# Side-chain requirements for a minibinder against a DUF6129 family protein

A site that combines strand edges, apolar side chains and charged groups poses a problem of balance: a binder must cover the apolar surface while compensating any polar group it removes from water. The target here, a DUF6129 family protein from Betaproteobacteria, presents such a site to a 92-residue minibinder.

Target sequence: MISADQLARIGEAVSTAGTADALRKAFPGLHFTECSADDVSPRYKVALSVPGYDLYLVSGATGHCLEFTGDLDSATGIVIAAQVDDE

Starting binder: SPREEALRIGKEVAEEVFEEFKDEPSAKGVRIIVEQPTPTRLDVIFKGASEDLAERMMILMERRLEKRFAELNKKYRGDKGNPIKHANFEIQ

Predicted structure:
Amino acid sequence: MISADQLARIGEAVSTAGTADALRKAFPGLHFTECSADDVSPRYKVALSVPGYDLYLVSGATGHCLEFTGDLDSATGIVIAAQVDDE
Amino acid sequence: SPREEALRIGKEVAEEVFEEFKDEPSAKGVRIIVEQPTPTRLDVIFKGASEDLAERMMILMERRLEKRFAELNKKYRGDKGNPIKHANFEIQ
């Protein structure tokens, strides 16, 4: 479960730090994964976009399905997708 | 058959994706198991993977499988095949 306020705070921290390691230290109860935005299927909706990064919600734990979600209540982690700014 | 092709594609994509991560220390002892429990569903199971590694592999597999299954389903559209609707991912 991630609150909307917590998501906003994560977005602000991503803009400053930009790495999953920094976010794991700042938000130790959440799981963070890095990738390129080009690696995420376009069918999934960005939960929050900040300069340089698109954030997606994921849900999953050991013994459960692993999936992208649009629902903050079911989310257990965040994918930090670096936006492609190279032309 | 479309079911046999879907399973083969699932295994091919799993091999391709795992190759990208095989040299990471977190990939040691990890296995990817691909099963097809129904004609329209593929199960991908990351055994021994951390949540981080499993999520990174899922992201790549999901995108590649989406493209491969779209082509497969188009190929068999006129044969009344059972289209692959999605892959499910799980950590064990």

All structures and outcomes are computed, with each effect judged from a predicted interface and none measured in the laboratory.

The starting binder meets the site through its second helix and third strand. Each candidate is made from, and compared with, the best design so far, called the parent. Residues belong to the binder unless assigned to the target.

## 1. F46L and E90F

F46, on strand 2, has no stable target contact, while E90, on strand 3, grazes target G63, H64 and L66. The prediction suggests no real difference in affinity, and the parent stays. L46 finds no lasting partner, F90 rests against target C65, and I59 loses target V40. The mutations may be individually neutral or may offset each other.

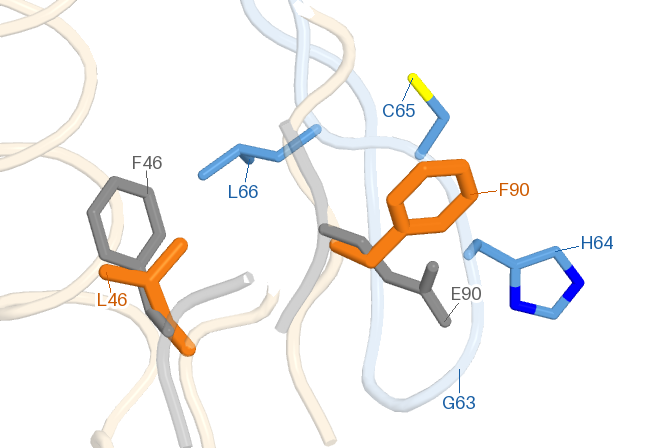
E90F and F46L with target G63, H64, C65 and L66, showing old side chains in gray, new ones in orange and target residues in blue. Only one of the repeated predictions is pictured each time, with dashes for its possible hydrogen bonds; only those that persist from model to model count as bonds in the text.

## 2. E55T

E55, on helix 2, hydrogen-bonds to target H31 and T33 and touches target L66. The mutation is predicted to strengthen binding and is carried forward. T55 touches only target T33, but F46 now reaches target L66, E90 meets target C65, and D52 shifts its hydrogen bond from target H31 to T33. A short, uncharged side chain probably costs less to bury and lets its neighbours settle.

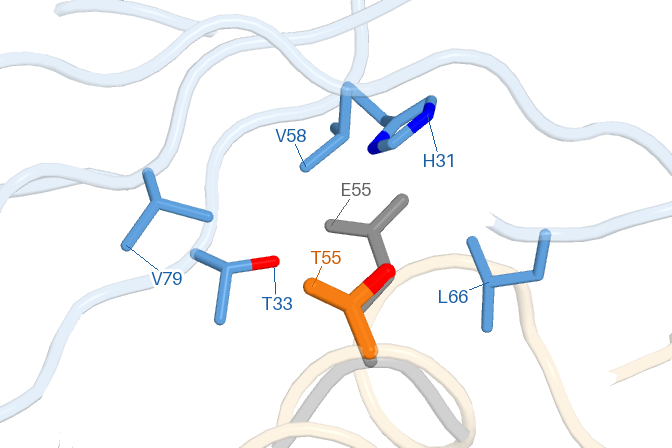
E55T with target H31, T33 and L66.

## 3. E51Q, M58V and I91L

On helix 2, E51 touches target H31 and A61, and M58 covers target L66 and F68. On strand 3, I91 contacts target A61, T62 and L66 and pairs with the backbone of target G63 and H64. This form is modelled to bind less well than the parent and is set aside. Q51 gains a hydrogen bond to target H31, but V58 only brushes target L66, and L91 retains just target T62 and the backbone pairing. Poorer apolar coverage is a plausible cause.

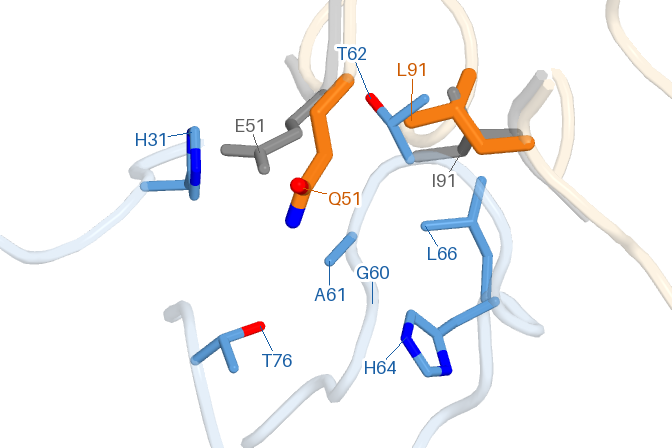
I91L and E51Q with target H31, A61, T62 and L66.

## 4. T55V

T55 lies against target T33. Predicted affinity is probably unchanged by valine, so threonine stays. V55 touches target T33 and L66, while E51 loses target A61. Because the two side chains have similar shapes, compactness appears to matter more here than the hydroxyl.

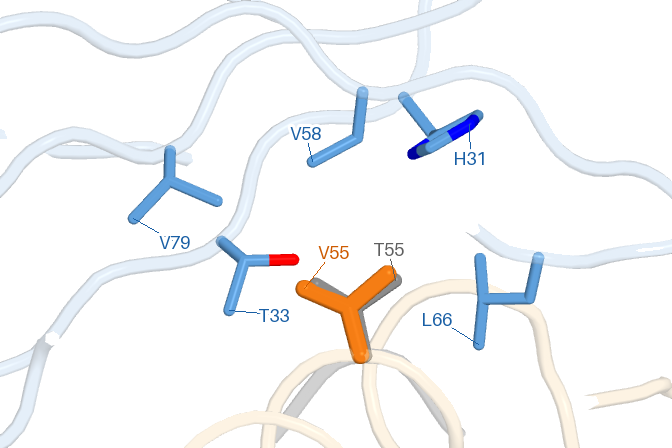
T55V with target H31, T33 and L66.

## 5. E51G, F89L and I91L

E51 contacts target H31 and A61, F89 pairs with the backbone of target L66, and I91 lies along the target's A61–L66 segment. Together the mutations greatly weaken predicted binding and are dropped. No reliable arrangement of the complex emerges, so contacts cannot explain the loss. Glycine may destabilize the helix, and the leucines may alter the strand's seating.

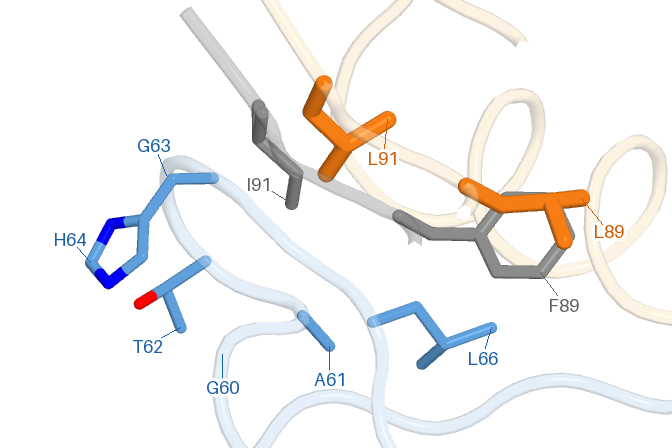
I91L and F89L with target A61, T62, G63, H64 and L66.

## 6. I91F

The I91 side chain meets target A61, T62 and L66. In the model, the phenylalanine form performs on a par with the parent, which is retained. F91 covers the same residues and keeps the backbone bond to target G63, though not to target H64. The position seems to have room for a larger apolar group.

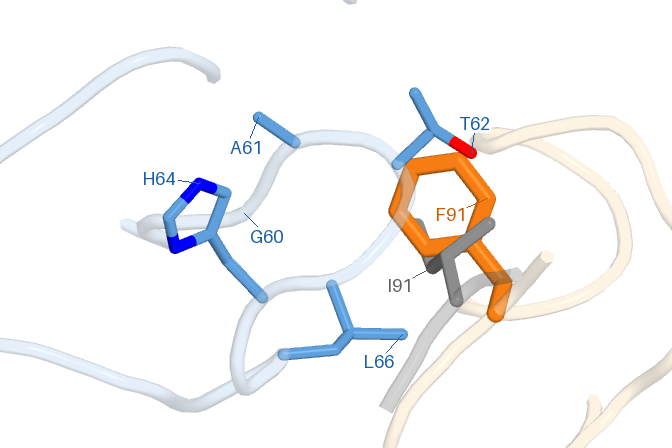
I91F with target A61, T62, H64 and L66.

## 7. F46R, M58V and F89N

All three original residues engage target L66, F46 and M58 through packing and F89 through its backbone. The likely result is a large loss in predicted affinity, and the parent stands. The binder cannot be placed with confidence. Replacing two aromatic rings with charged or polar groups may disturb both fold and interface, although the effect of M58V cannot be separated.

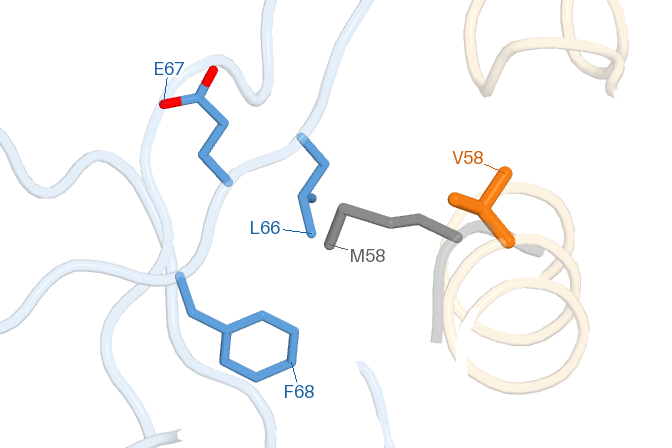
M58V with target L66, E67 and F68.

## 8. E51F, L60H and E90F

E51 touches target H31 and A61, L60 on helix 2 touches target D39, and E90 touches target C65. The combination strengthens computed binding and becomes the parent. F51 spreads across target H31, V58, S59, G60, L66 and T76. H60 keeps target D39, F90 adds target H64, and H86 reaches target R43. Exchanging carboxylates for apolar groups probably eases burial, but no single mutation can be credited.

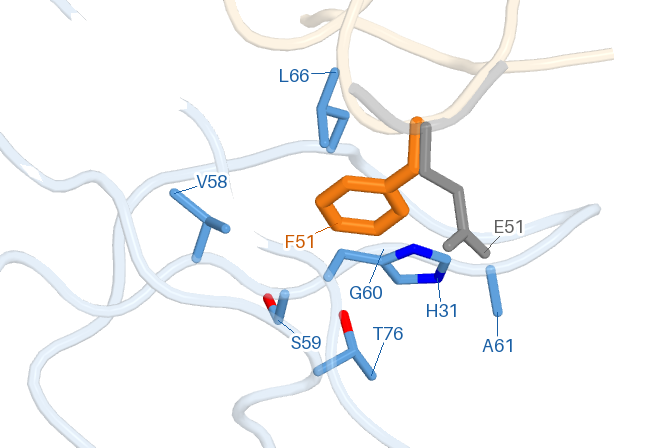
E51F with target H31, V58, S59, G60, L66 and T76.

## 9. F51E, M58A and R63K

F51 covers the patch beside target H31, M58 spans target L66, E67 and F68, and R63 on helix 2 meets target D39 and S41. This form is expected to bind far less well than the parent and is not kept. No dependable binding geometry is available to interpret. Restoring a charge while truncating methionine plausibly removes too much hydrophobic contact.

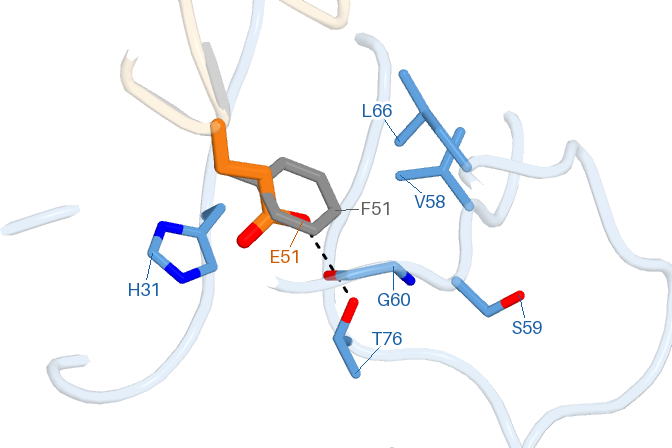
F51E with target H31, V58, L66 and T76.

## 10. A54Y, E66A and F90T

On helix 2, A54 grazes target L66 and E66 hydrogen-bonds to target S41, while F90 on the strand contacts target H64 and C65. The calculation points to a large drop in affinity, leaving the parent in place. The complex is too uncertain to reveal a cause. Crowding by tyrosine, a missing hydrogen bond and the lost ring could each contribute.

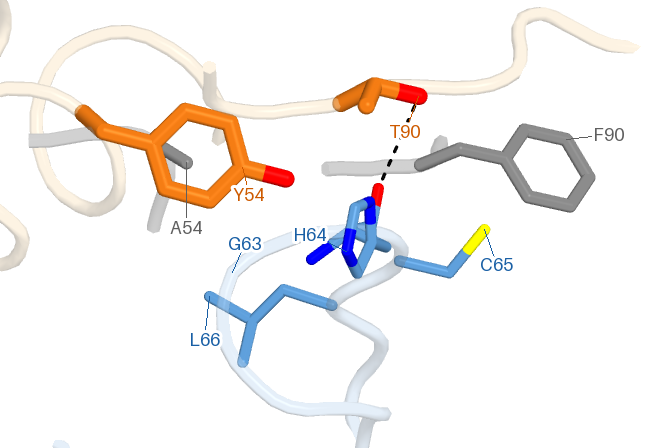
F90T and A54Y with target H64, C65 and L66.

## 11. I59L and H86N

I59, on helix 2, sits among target C35, D39, F68 and V79, and the loop residue H86 leans on target R43. These mutations weaken modelled binding and are discarded. L59 gains target V40 but loses target D39 and V79, while N86 scarcely reaches target R43. Isoleucine's branching may fit this surface better, though the loop change could also be responsible.

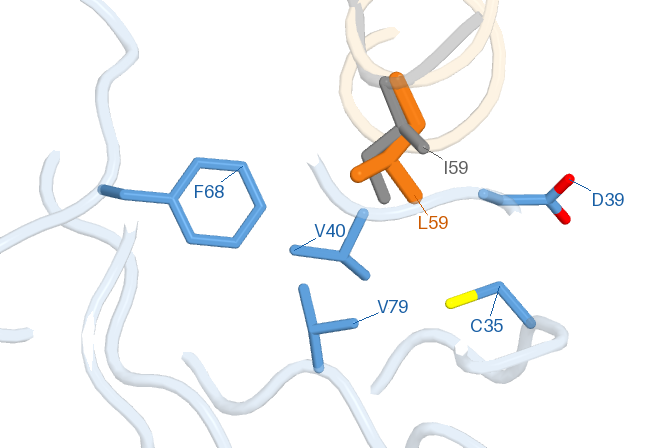
I59L with target C35, D39, V40, F68 and V79.

## 12. F89M

F89 pairs with the backbone of target L66. The methionine form is predicted to match the parent, which remains. M89 preserves the pairing, as might be expected of a main-chain interaction. E62 and H86 lose their interactions with target R43 at no evident cost.

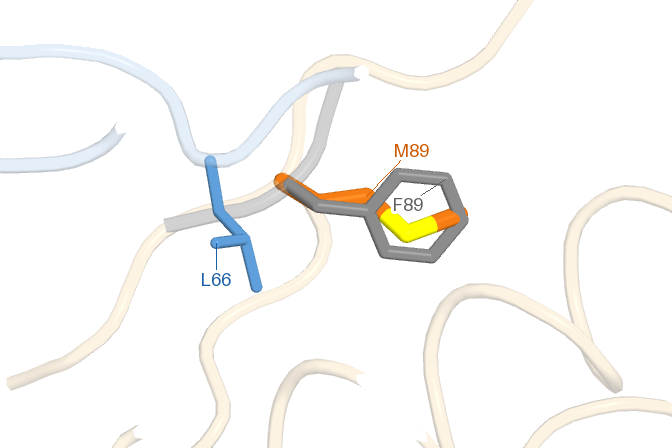
F89M with target L66.

## 13. F51V

F51 contacts target H31, V58, S59, G60, L66 and T76. The model indicates a probable gain in affinity, and valine is carried forward. V51 touches only target H31 and A61, but I91 regains target A61 and T62, and R63 hydrogen-bonds to the backbone of target D38. A smaller apolar residue may let the rest of the interface seat better than the ring allows.

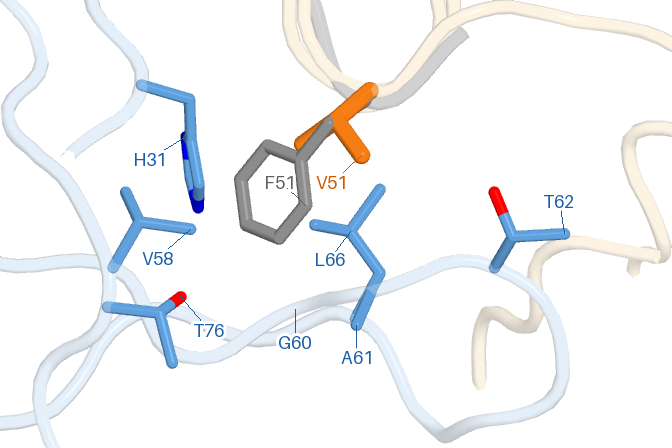
F51V with target H31, A61, T62 and L66.

## 14. R63I and I91S

R63 engages target D38 and D39, while I91 covers target A61, T62 and L66. The pair sharply weakens predicted binding, so the parent is kept. I63 touches only target S41, S91 retains only its backbone bond to target G63, and E62 loses its salt bridge to target R43. Contacts loosen at both ends of the interface, which may explain the size of the loss.

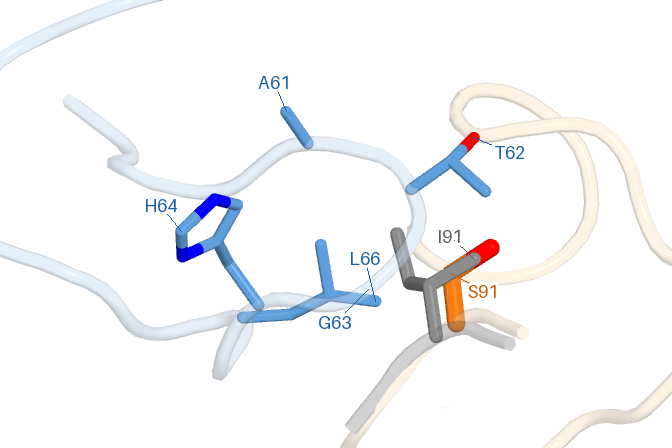
I91S with target A61, T62, G63, H64 and L66.

## 15. F46D and V51S

F46 rests on target L66, and V51 on target H31 and A61. This form performs far worse than the parent in the prediction and is set aside. D46 has no persistent contact and S51 keeps only target H31. I91 also loses target A61 and its backbone bond to target H64. Polar groups probably undermine the apolar cluster supporting the strand.

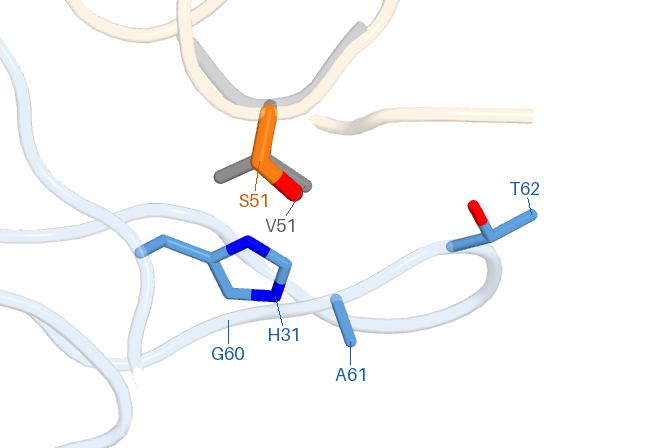
V51S with target H31, G60, A61 and T62.

## 16. F90H

F90 lies against target C65. Histidine probably makes no real difference to computed affinity, and phenylalanine stays. H90 keeps the same contact, suggesting that a more polar ring serves equally well.

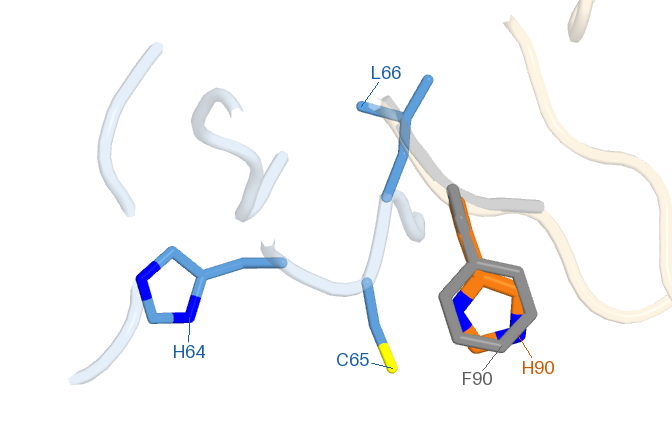
F90H with target H64, C65 and L66.

## 17. H60L and E62D

H60 touches target D39, while E62, on helix 2, forms a salt bridge with target R43 and a hydrogen bond with target Y44. The mutations are predicted to strengthen binding and are adopted. Both new residues keep these interactions, I59 regains target V40, and R63 trades its bond to target D38 for contact with target P42. The shorter acid may draw the helix closer, or leucine may stabilize it, but the contacts do not settle the question.

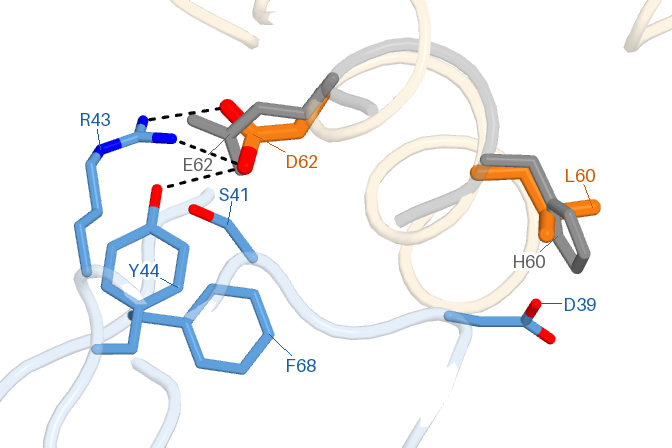
E62D and H60L with target D39, R43 and Y44.

## The preferred design and the demands of the site

Candidate 17 is the best overall, with a confidently modelled interface and predicted binding far better than that of the start. Its net mutations are E51V, E55T, E62D and E90F.

Final binder: SPREEALRIGKEVAEEVFEEFKDEPSAKGVRIIVEQPTPTRLDVIFKGASVDLATRMMILMDRRLEKRFAELNKKYRGDKGNPIKHANFFIQ

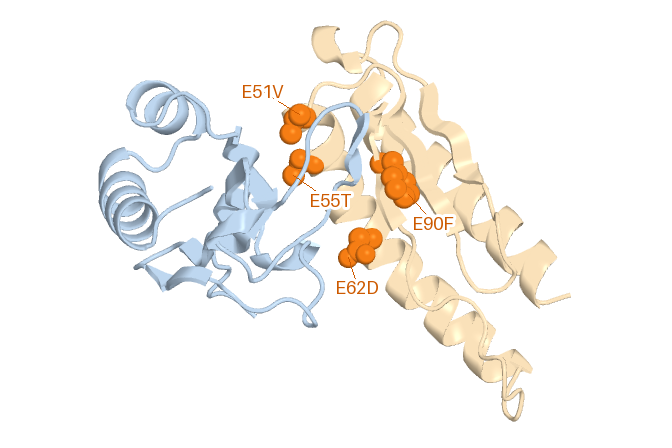
The final complex, with the target in pale blue, the binder in pale orange and side chains that differ from the start as orange spheres.

The predictions favor an apolar centre, with F46 on target L66, M58 on target L66 and F68, and I59 among target C35, V40, F68 and V79. Support for these identities comes from combined mutations. Beside target H31 and T33, single mutations favor compact, β-branched residues: valine at 51 and threonine or valine at 55.

Along strand 3, the favored designs keep backbone pairing through positions 89 and 91. Phenylalanine or methionine serves at 89, phenylalanine or histidine at 90, and isoleucine or phenylalanine at 91. At the polar rim, the best design sets D52 against target R24, D62 and E66 against the target's S41–Y44 loop, and L60 and R63 beside target D39.

The predictions disfavor glutamate at 55, along with combinations that shorten M58 or put polar groups at 46, 89 or 91. They also give no automatic reward for bulk, since valine at 51 outranks a phenylalanine that touches more of the target.